The target is a bacterial L-rhamnose mutarotase.

Target sequence: MQRKAMVIGIKPECIEEYKKYHADPWPEVLECISKGNVKNFSIFIHGTILFGYFEYYGKNLQADMKKWGENKKMQEWWNIHIPMLEPLEKGKRDDGWIYMDEIFHSI

Starting nanobody, numbered sequentially along the chain: EVQLVESGGGLVQAGESLRLSCAASGSDSENLIWGWYRQPPGKQREGVAAIYFRDDVKYAESVKGRFAISKANAKNTVYLQMNSLRPEDTAVYYCKVFDLIGSYWGQGTQVTVSS

Co-folded model of the target and the binder:
């Protein structure tokens, strides 16, 4: 099992719409998450910073994420939300979600 | 890991056309969000065109009606057809891909439009 933490920015004008969608997520999106070897997926916000946390129980996260990408409802969900996001470090090669190192875990 | 190679840049006269290509290796184009960005001299990189899932395309207002983004899934390639080029379109053009985990950028191709 792997614990994953990640951060990204959000456009200020999109915050309320983003919250509205995630307060009532589509059943098909929840089903993809449940079947994708992901548990305890939470997204937190402070200012214009989104922080995501999830626990992954699969063998290949990239492969499981590609299966989500083949689902039409998941594609629609991402088409709505990805344009709302704002990379934290402009001009960097990787301007998507920044995955973070785990430096502490209590049993 | 996704690697990107842009091509098709060059020097052209105002009013002419160019077609940029970006070939990806290491992933399928059907599960990618493609974008074209440009960096004009002395300015920050800006978005030009993108293809989201299910062929949902979006353009910057400055290029709408002149540029067209398309993809060829069998070649794992995205194109940018640039028509009616203007001197202000002069920039390094970058291909970008998002594979749901990370973003990848090409090294860029120079487009220069002379008056």
């Amino acid at each position: 099992m792997q614990r994953k933490a990640m951060v990204i920015g959000i456009k200020p004008e999109c915050i309320e719409e983003y919250k509205k969608y995630h307060a009532d997520p589509w059943p098909e999106v929840l089903e993809c998450i449940s079947k994708g070897n992901v548990k305890n997926f939470s997204i937190f916000i402070h200012g214009t910073i989104l922080f995501g946390y999830f626990e992954y129980y699969g063998k290949n996260l990239q492969a499981d994420m590609k299966k989500w990408g083949e689902n039409k409802k998941m594609q629609e969900w991402w088409n709505i939300h990805i344009p709302m996001l704002e990379p934290l470090e402009k001009g960097k090669r990787d301007d998507g979600w920044i995955y973070m190192d785990e430096i502490f875990h209590s049993i | 890991e996704v690697q990107l190679v842009e091509s098709g840049g060059g020097l052209v006269q105002a009013g002419e056309s160019l077609r940029l290509s970006c070939a990806a290796s290491g992933s399928d184009s059907e599960n990618l969000i493609w974008g074209w960005y440009r960096q004009p001299p002395g300015k920050q990189r800006e978005g030009v065109a993108a293809i989201y899932f299910r062929d949902d395309v979006k353009y910057a207002e400055s290029v709408k009606g002149r540029f067209a983004i398309s993809k060829a899934n069998a070649k794992n390639t995205v194109y940018l057809q640039m028509n009616s080029l203007r001197p202000e379109d002069t920039a390094v053009y970058y291909c970008k891909v998002f594979d749901l985990i990370g973003s990848y950028w090409g090294q860029g191709t120079q487009v220069t439009v002379s008056s």

All structures and all gains or losses in binding described here are computed predictions, and none has been checked by experiment.

Q: The starting design is the first parent, and its contacts are unknown because it cannot be placed reliably on the target. What does S27Q+D28G, in its CDR1 loop, do?

A: Predicted affinity is essentially unchanged, and the parent stays. Binder Gln27 only grazes target Gln62, and Gly28 makes no lasting contact, so neither seems to add much to an interface.

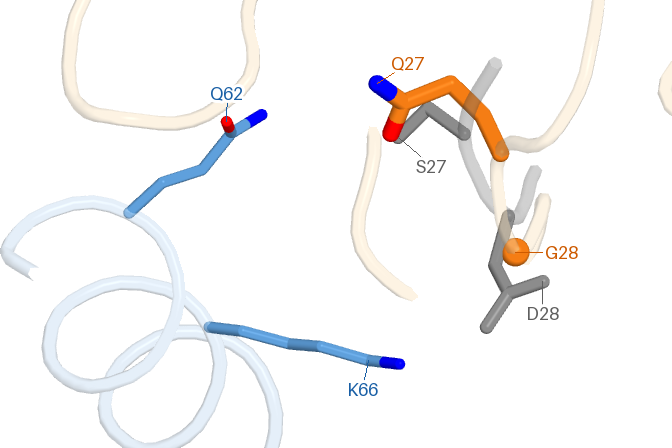
S27Q+D28G near target Gln62 and Lys66, with old side chains in gray, new ones in orange and target residues in blue. Dashes in these pictures mark polar contacts in a single prediction; the description keeps to bonds found in a majority of the models.

Q: With the parent's contacts still unknown, what happens with N31Y+F53L+L100M, one mutation in each CDR?

A: The variant scores below the parent and is dropped. It has no dependable pose either, so no contacts explain the decline.

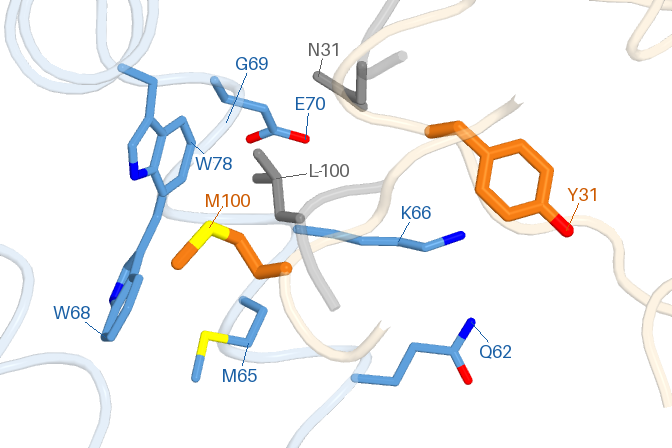
N31Y+L100M near target Gln62, Met65, Trp68 and Trp78.

Q: S27Q+G102N puts amide side chains into CDR1 and CDR3, again at positions with no known partners. How does it fare?

A: It is predicted to bind more tightly and becomes the parent. The nanobody now has a defined pose, yet neither Gln27 nor Asn102 touches the target steadily. Replacing a flexible glycine might restrict the shape of CDR3, but the contacts do not account for the gain.

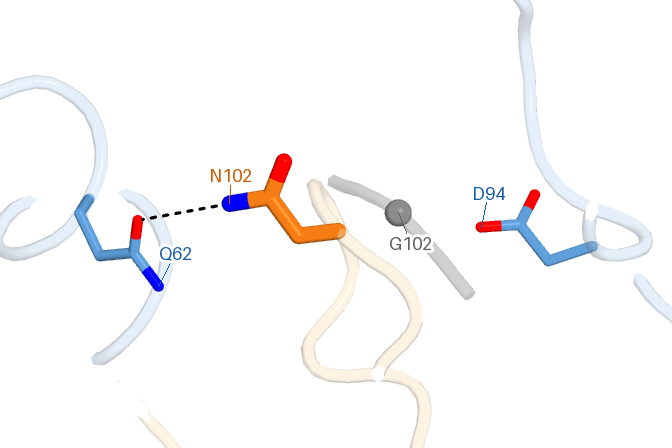
G102N with target Gln62 and Asp94.

Q: In CDR2, Tyr52 rests on target Ile82 and Pro83, while Phe53 lies against target Gln75, Trp78 and Asn79, with a backbone hydrogen bond to the last. Leu100 in CDR3 also touches Trp78. What follows from Y52N+F53Y+L100P?

A: Predicted affinity decreases sharply, and the parent is kept. The variant has no reliable pose. Asparagine offers less packing surface than tyrosine, and proline constrains the backbone, so either could loosen the hold on this helical surface.

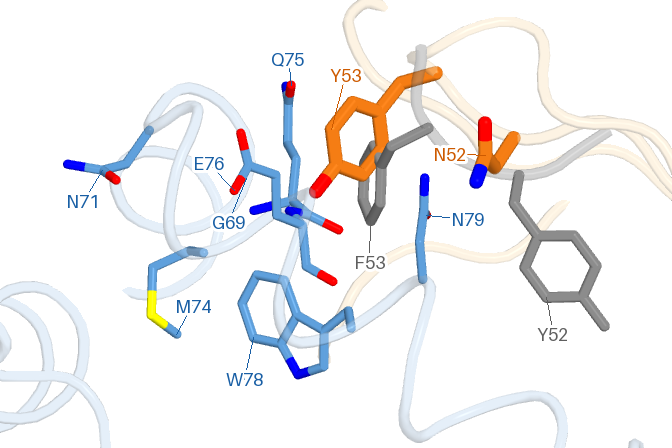
Y52N+F53Y laid onto the parent's pose, near target Gln75, Trp78 and Asn79.

Q: In CDR3, Asp99 hydrogen-bonds to target Gln62, Leu100 touches target Trp78, and Ile101 meets target Leu61, Gln62 and Met65. What if D99Y+L100F+I101F makes all three aromatic?

A: The modelled interface improves, and this becomes the parent. The pose shifts, and binder Lys58 leaves target Pro83. Binder Tyr99 has no steady partner, but Phe100 covers target Met65, Gly69 and Trp78. Phe101 sits among target Met6, Phe41, Met65, Trp68 and Trp97, and forms a backbone-to-backbone hydrogen bond with Trp97. Phenyl rings probably suit this pocket of methionines and aromatics, though the three mutations cannot be judged separately.

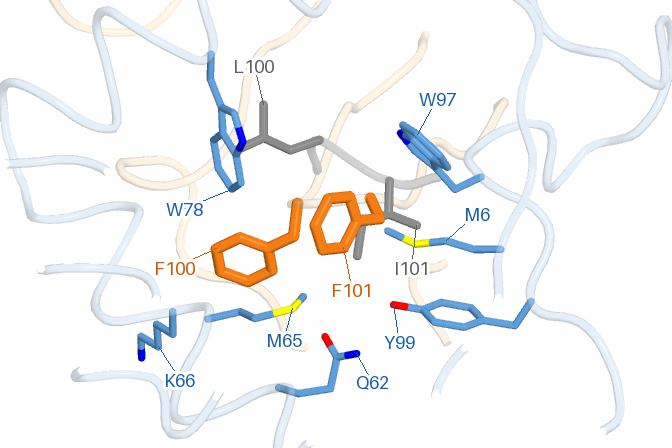
L100F+I101F with the old binder laid onto the new pose, near target Met6, Met65, Trp78 and Trp97.

Q: Phe101 occupies that pocket, while its CDR3 neighbors Phe98 and Tyr104 lean on target Ile82 and Asp94, respectively. How does F98M+F101W+Y104Q compare?

A: It scores far below the parent and is discarded. Met98 and Gln104 both lose steady contact. Trp101 stays in the pocket and reaches target Trp78, but its backbone bonds to target Tyr99 instead of Trp97. Binder Arg45 and Tyr99 pick up target Gly91 and Gln62, respectively. These additions apparently cannot offset the loss of the flanking rings, a changed fit in the pocket, or both.

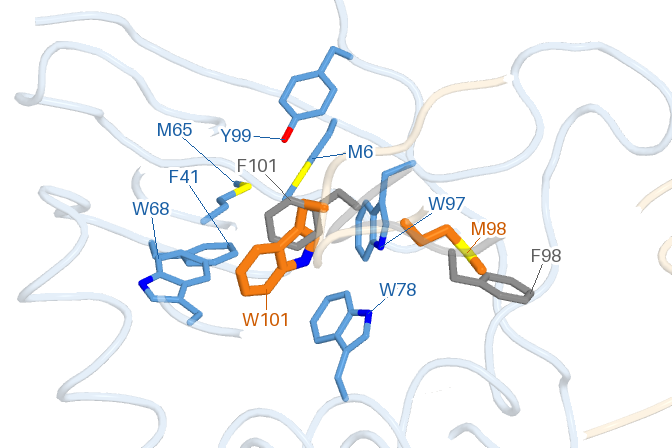
F98M+F101W with target Met6, Phe41, Trp68, Trp78, Trp97 and Tyr99.

Q: Binder Tyr99 has no regular contact, and Phe100 lies across target Met65, Gly69 and Trp78. What does Y99G+F100P do?

A: The variant is predicted to bind more weakly, so the parent stands. Gly99 just brushes target Ile82, Pro100 retains only Trp78, and Phe101 loses target Phe41. Smaller side chains and altered backbone geometry probably leave the hydrophobic patch less well covered.

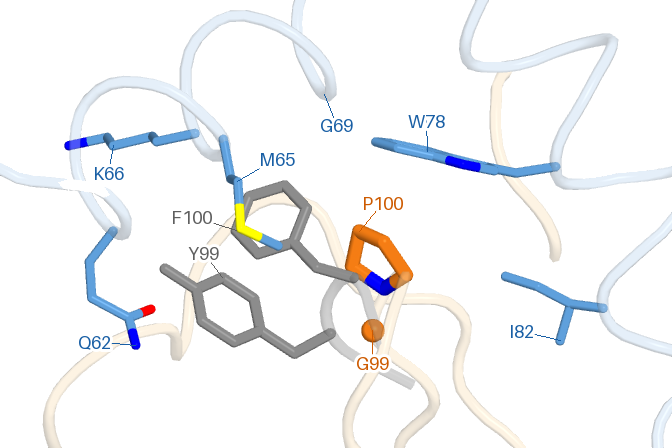
Y99G+F100P near target Met65, Gly69, Trp78 and Ile82.

Q: Ile33 in CDR1 lightly touches target Asn79 and Ile82, Lys96 in CDR3 forms a salt bridge with target Asp95, and Phe101 fills the pocket. What comes of I33W+K96N+F101Y?

A: The modelled interface deteriorates severely, and the variant is set aside. No clear pose remains. Tryptophan may crowd position 33, neutral asparagine cannot form the salt bridge, and tyrosine brings a hydroxyl into mostly nonpolar surroundings. Any of these could contribute.

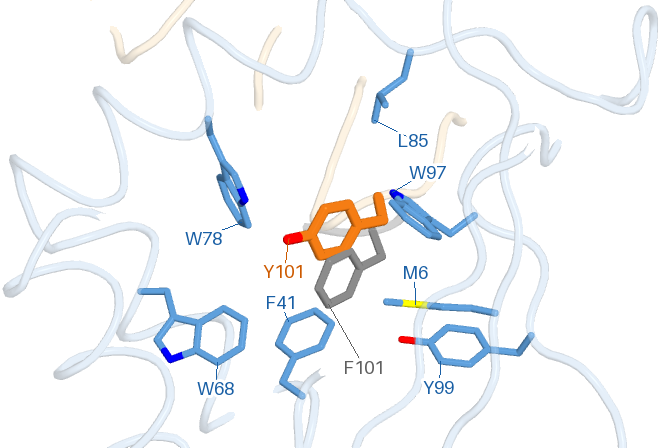
F101Y laid onto the parent's pose, among target Met6, Phe41, Trp68, Trp78 and Trp97.

Q: Ser103 in CDR3 hydrogen-bonds to target Asp95, including backbone to backbone, and to the backbone of target Gly96. Tyr104 rests on Asp94 in the same target loop. What is the effect of S103N+Y104W?

A: Predicted affinity decreases, and neither mutation is kept. Asn103 only skims target Gly96 and Trp97, without the hydrogen bonds, and Trp104 scarcely reaches target Gln62. Phe101 also loses target Trp68. The larger residues may keep CDR3 from lying close against the target loop.

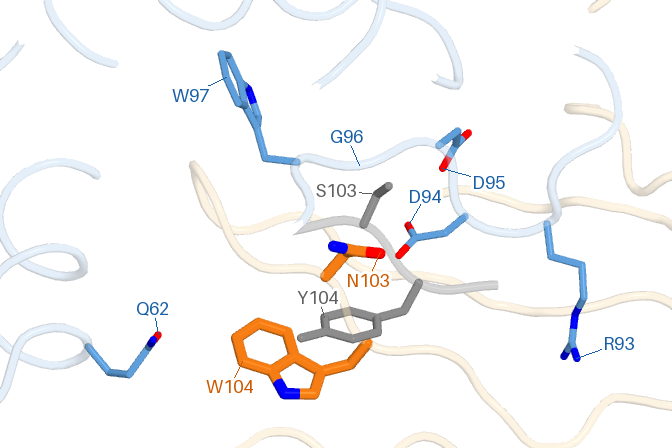
S103N+Y104W with target Gln62, Asp94, Asp95, Gly96 and Trp97.

Q: Asn31 in CDR1 contacts target Gly69, Phe98 contacts target Ile82, and Ser103 bonds to target Asp95 and Gly96. Where does N31E+F98P+S103L stand?

A: It is predicted to bind much more weakly and is dropped. With no trustworthy pose, the reasons are conjecture: leucine lacks the hydrogen-bonding hydroxyl of serine, proline removes a ring and may distort CDR3, and glutamate adds a charge close to the target surface.

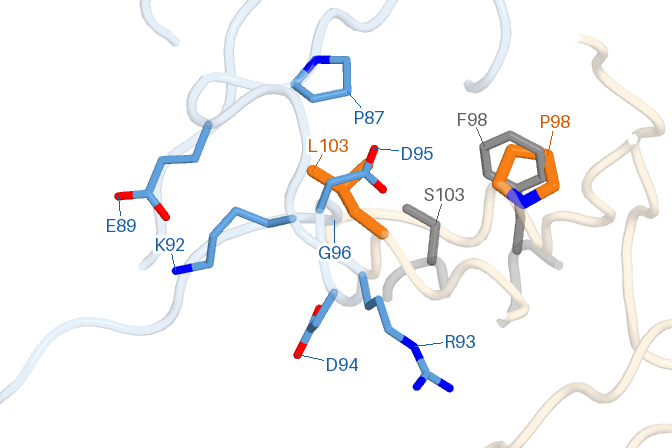
F98P+S103L laid onto the parent's pose, near target Arg93, Asp94, Asp95 and Gly96.

Q: Phe100 meets target Met65, Gly69 and Trp78, and Tyr104 meets target Asp94. What happens when F100N+Y104N exchanges both rings for small amides?

A: Predicted affinity falls steeply, leaving the parent in place. The variant cannot be positioned with confidence. Asparagine is probably too small and polar to replace the broad packing surface at one or both sites.

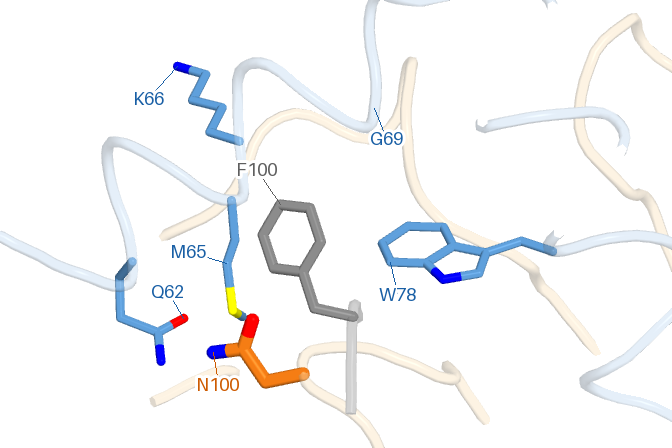
F100N laid onto the parent's pose, beside target Met65, Gly69 and Trp78.

Q: Tyr52 currently lies against target Asn79 and Pro83, and Phe101 is in the pocket beside target Trp97. How does Y52R+F101Y fare?

A: This variant scores far below the parent and is not kept. It adopts a different pose, with Arg52 on target Gly91 and Tyr101 touching target Met65 and Asp95, hydrogen-bonded to the latter. Both variants carrying Tyr101 fare badly, which fits a cost for burying its hydroxyl, although neither tests that mutation alone.

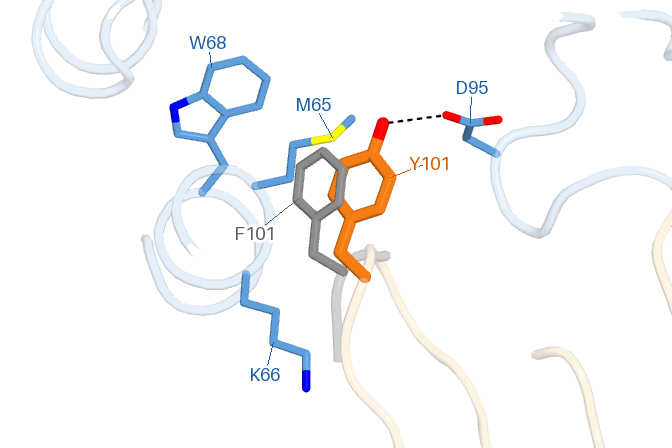
F101Y with the old binder laid onto the new pose, near target Met65, Lys66, Trp68 and Asp95.

Q: Binder Gln27 has no steady partner, Ile33 grazes target Asn79 and Ile82, and Phe53 covers target Gln75, Trp78 and Asn79. What does Q27S+I33V+F53Y bring?

A: Predicted affinity increases, making this the parent, with the original Ser27 restored and out of steady contact. Val33 settles against Ile82, and Tyr53 keeps the contacts of phenylalanine, including the backbone bond to Asn79. Phe101 loses target Trp68. The shorter valine may fit the helix better, though its share is not isolated. F53Y is evidently tolerated here, which points toward Y52N or L100P in the earlier variant that contained it.

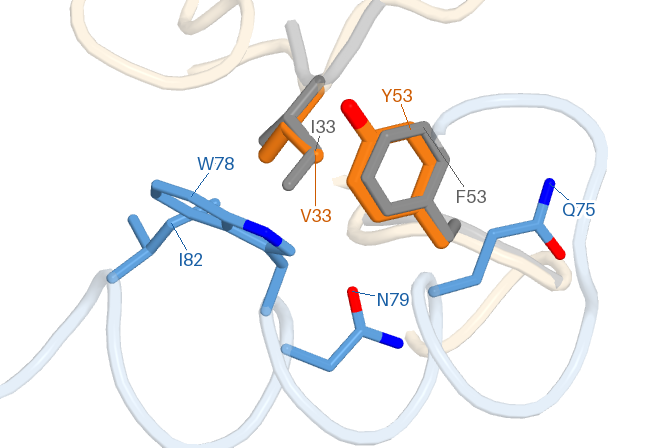
I33V+F53Y with target Gln75, Trp78, Asn79 and Ile82.

Q: Binder Lys96 pairs with target Asp95, and Phe100 now contacts target Met65, Trp68, Gly69 and Trp78. What results from K96R+F100D?

A: The variant is predicted to bind far more weakly and is discarded. Its pose is uncertain. Arginine preserves the positive charge, so the likelier cause is aspartate, whose charge is costly to bury against methionine and tryptophan. A poor fit of arginine cannot be excluded.

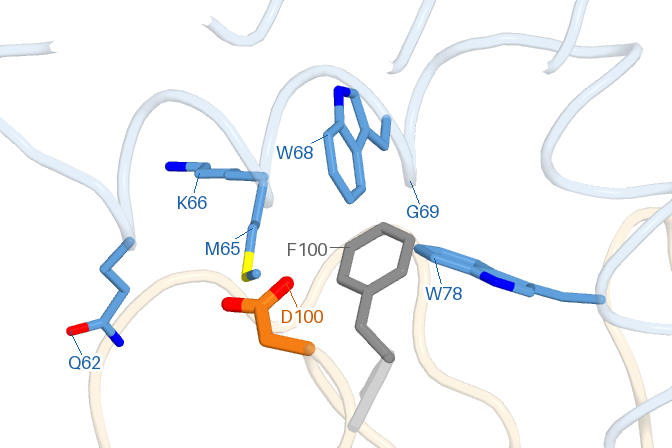
F100D near target Met65, Trp68, Gly69 and Trp78.

Q: Glu30 in CDR1 makes no sustained contact, and Asp56 in CDR2 only brushes target Asn79. What does replacing both acids through E30Y+D56I do?

A: The variant scores above the parent and replaces it. Tyr30 and its neighbor Ser29 now lie against target Lys66, while Ile56 still hardly touches Asn79. Asn31 gains a hydrogen bond to the backbone of target Gly69, Phe101 regains target Trp68, and Tyr52 lets go of target Pro83. A ring against the long lysine side chain may help seat CDR1, though removing negative charge could also matter.

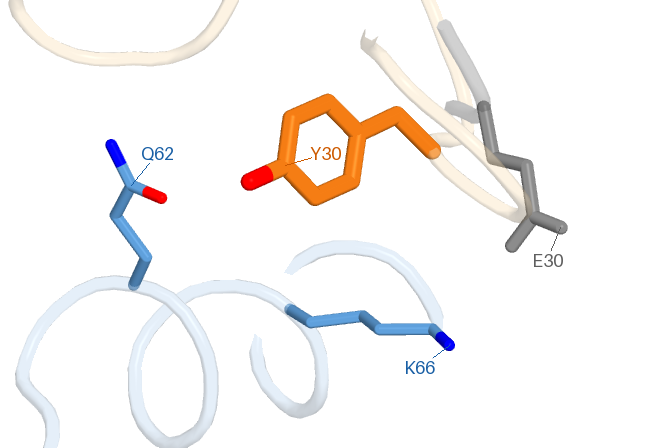
E30Y beside target Gln62 and Lys66.

Q: Tyr52 rests on target Asn79 and Ile82, while Arg54 in CDR2 touches target Lys72 despite their shared positive charge. How does Y52D+R54K compare?

A: The modelled interface deteriorates greatly, and the parent is retained. No convincing pose emerges. Lysine leaves the like-charge pairing unresolved, and aspartate substitutes a short, charged group for a ring next to nonpolar Ile82, plausibly the larger penalty.

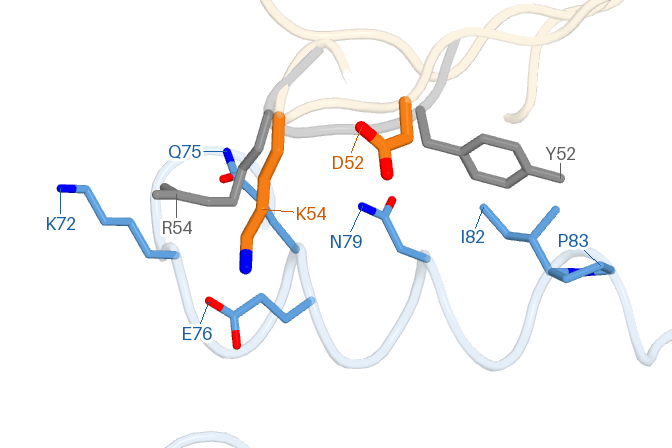
Y52D+R54K laid onto the parent's pose, near target Lys72, Asn79 and Ile82.

Q: Binder Val33, Tyr52 and Phe98, one from each CDR, converge on target Ile82. What happens with V33T+Y52Q+F98L?

A: There is a large decrease in predicted affinity, and the mutations are dropped. The nanobody has no settled placement. Losing two rings and adding polar groups probably dismantles the hydrophobic cluster around Ile82.

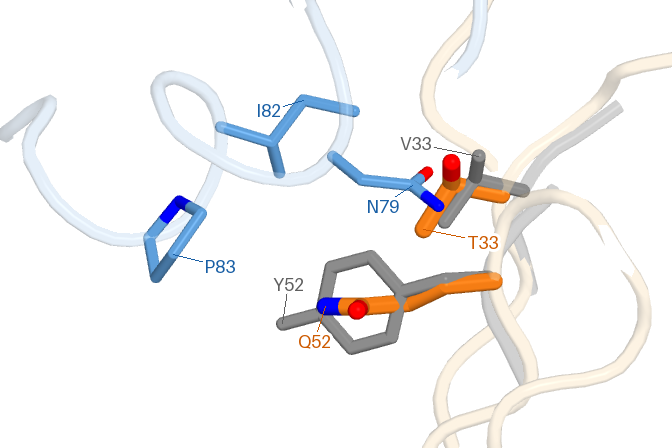
V33T+Y52Q laid onto the parent's pose, with target Asn79, Ile82 and Pro83.

Q: Tyr30 contacts target Lys66, Tyr53 spans target Gln75, Trp78 and Asn79, and Phe101 also reaches Trp78 from within the pocket. What is the effect of Y30E+Y53G+F101R?

A: It scores far below the parent, which stays. The variant lacks a reliable pose. Earlier parents held their pose with Glu30, so suspicion falls mainly on stripping away the side chain at 53 and putting a charge into the nonpolar pocket.

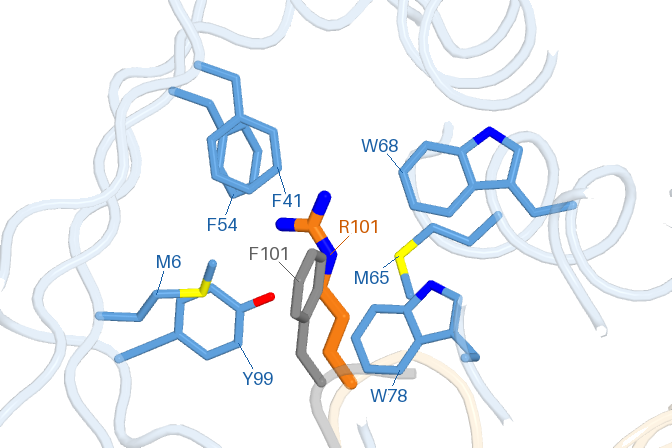
F101R laid onto the parent's pose, among target Met6, Phe41, Phe54, Met65, Trp68 and Trp78.

Q: Tyr52 touches target Asn79 and Ile82, and Phe100 touches target Met65, Trp68, Gly69 and Trp78. What does Y52N+F100P do?

A: The variant is predicted to bind much more weakly and is not carried forward. Its pose is undefined, as it was when Asn52 and Pro100 appeared together before. The pair probably weakens the packing of CDR2 and CDR3 at once.

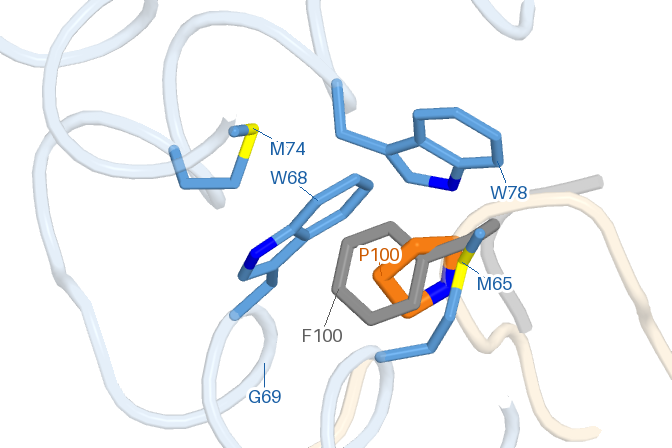
F100P near target Met65, Trp68, Gly69, Met74 and Trp78.

The best design overall is the parent produced by E30Y+D56I. It differs from the start by E30Y+I33V+F53Y+D56I+D99Y+L100F+I101F+G102N, is predicted to bind far more tightly, and has a confidently modelled interface.

Final sequence: EVQLVESGGGLVQAGESLRLSCAASGSDSYNLVWGWYRQPPGKQREGVAAIYYRDIVKYAESVKGRFAISKANAKNTVYLQMNSLRPEDTAVYYCKVFYFFNSYWGQGTQVTVSS

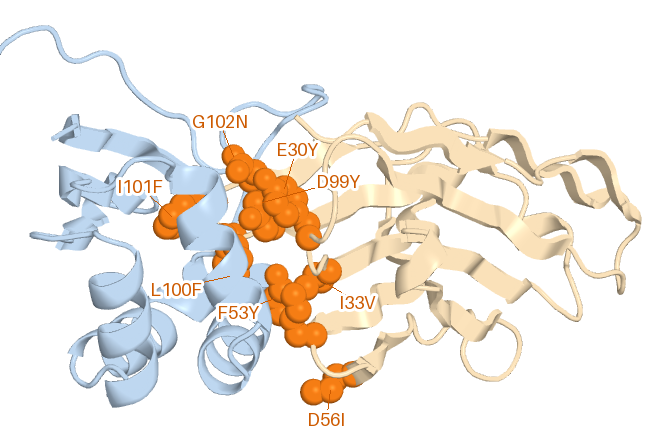
The final complex, with the target in pale blue, the binder in pale orange and side chains that differ from the start as orange spheres.

The predictions favor a binder that covers this target's hydrophobic surface with aromatic rings, although mutations always came in groups and each single-position preference is an inference. At the center, binder Phe101 fills the pocket of target Met6, Phe41, Met65, Trp68, Trp78 and Trp97, while Phe100 covers the adjoining helical surface. Binder Val33, Tyr52 and Phe98 surround target Ile82 with one small nonpolar side chain and two rings. Tyr53 lies along target Gln75, Trp78 and Asn79, and Tyr30 extends the interface to target Lys66.

The target loop from Arg93 to Gly96 appears to call for polar partners. The favored design offers target Asp95 a positive Lys96 and a small, hydrogen-bonding Ser103, and rests Tyr104 on target Asp94. Framework Trp105, which was never varied, hydrogen-bonds to target Arg93 and Asp95.

The predictions argue against charged residues or amides at binder positions 52 and 100, proline at 98 or 100, and tyrosine, tryptophan or arginine in place of Phe101. They also disfavor variants that enlarge Ser103, replace Lys96, or give up the rings at 98 and 104.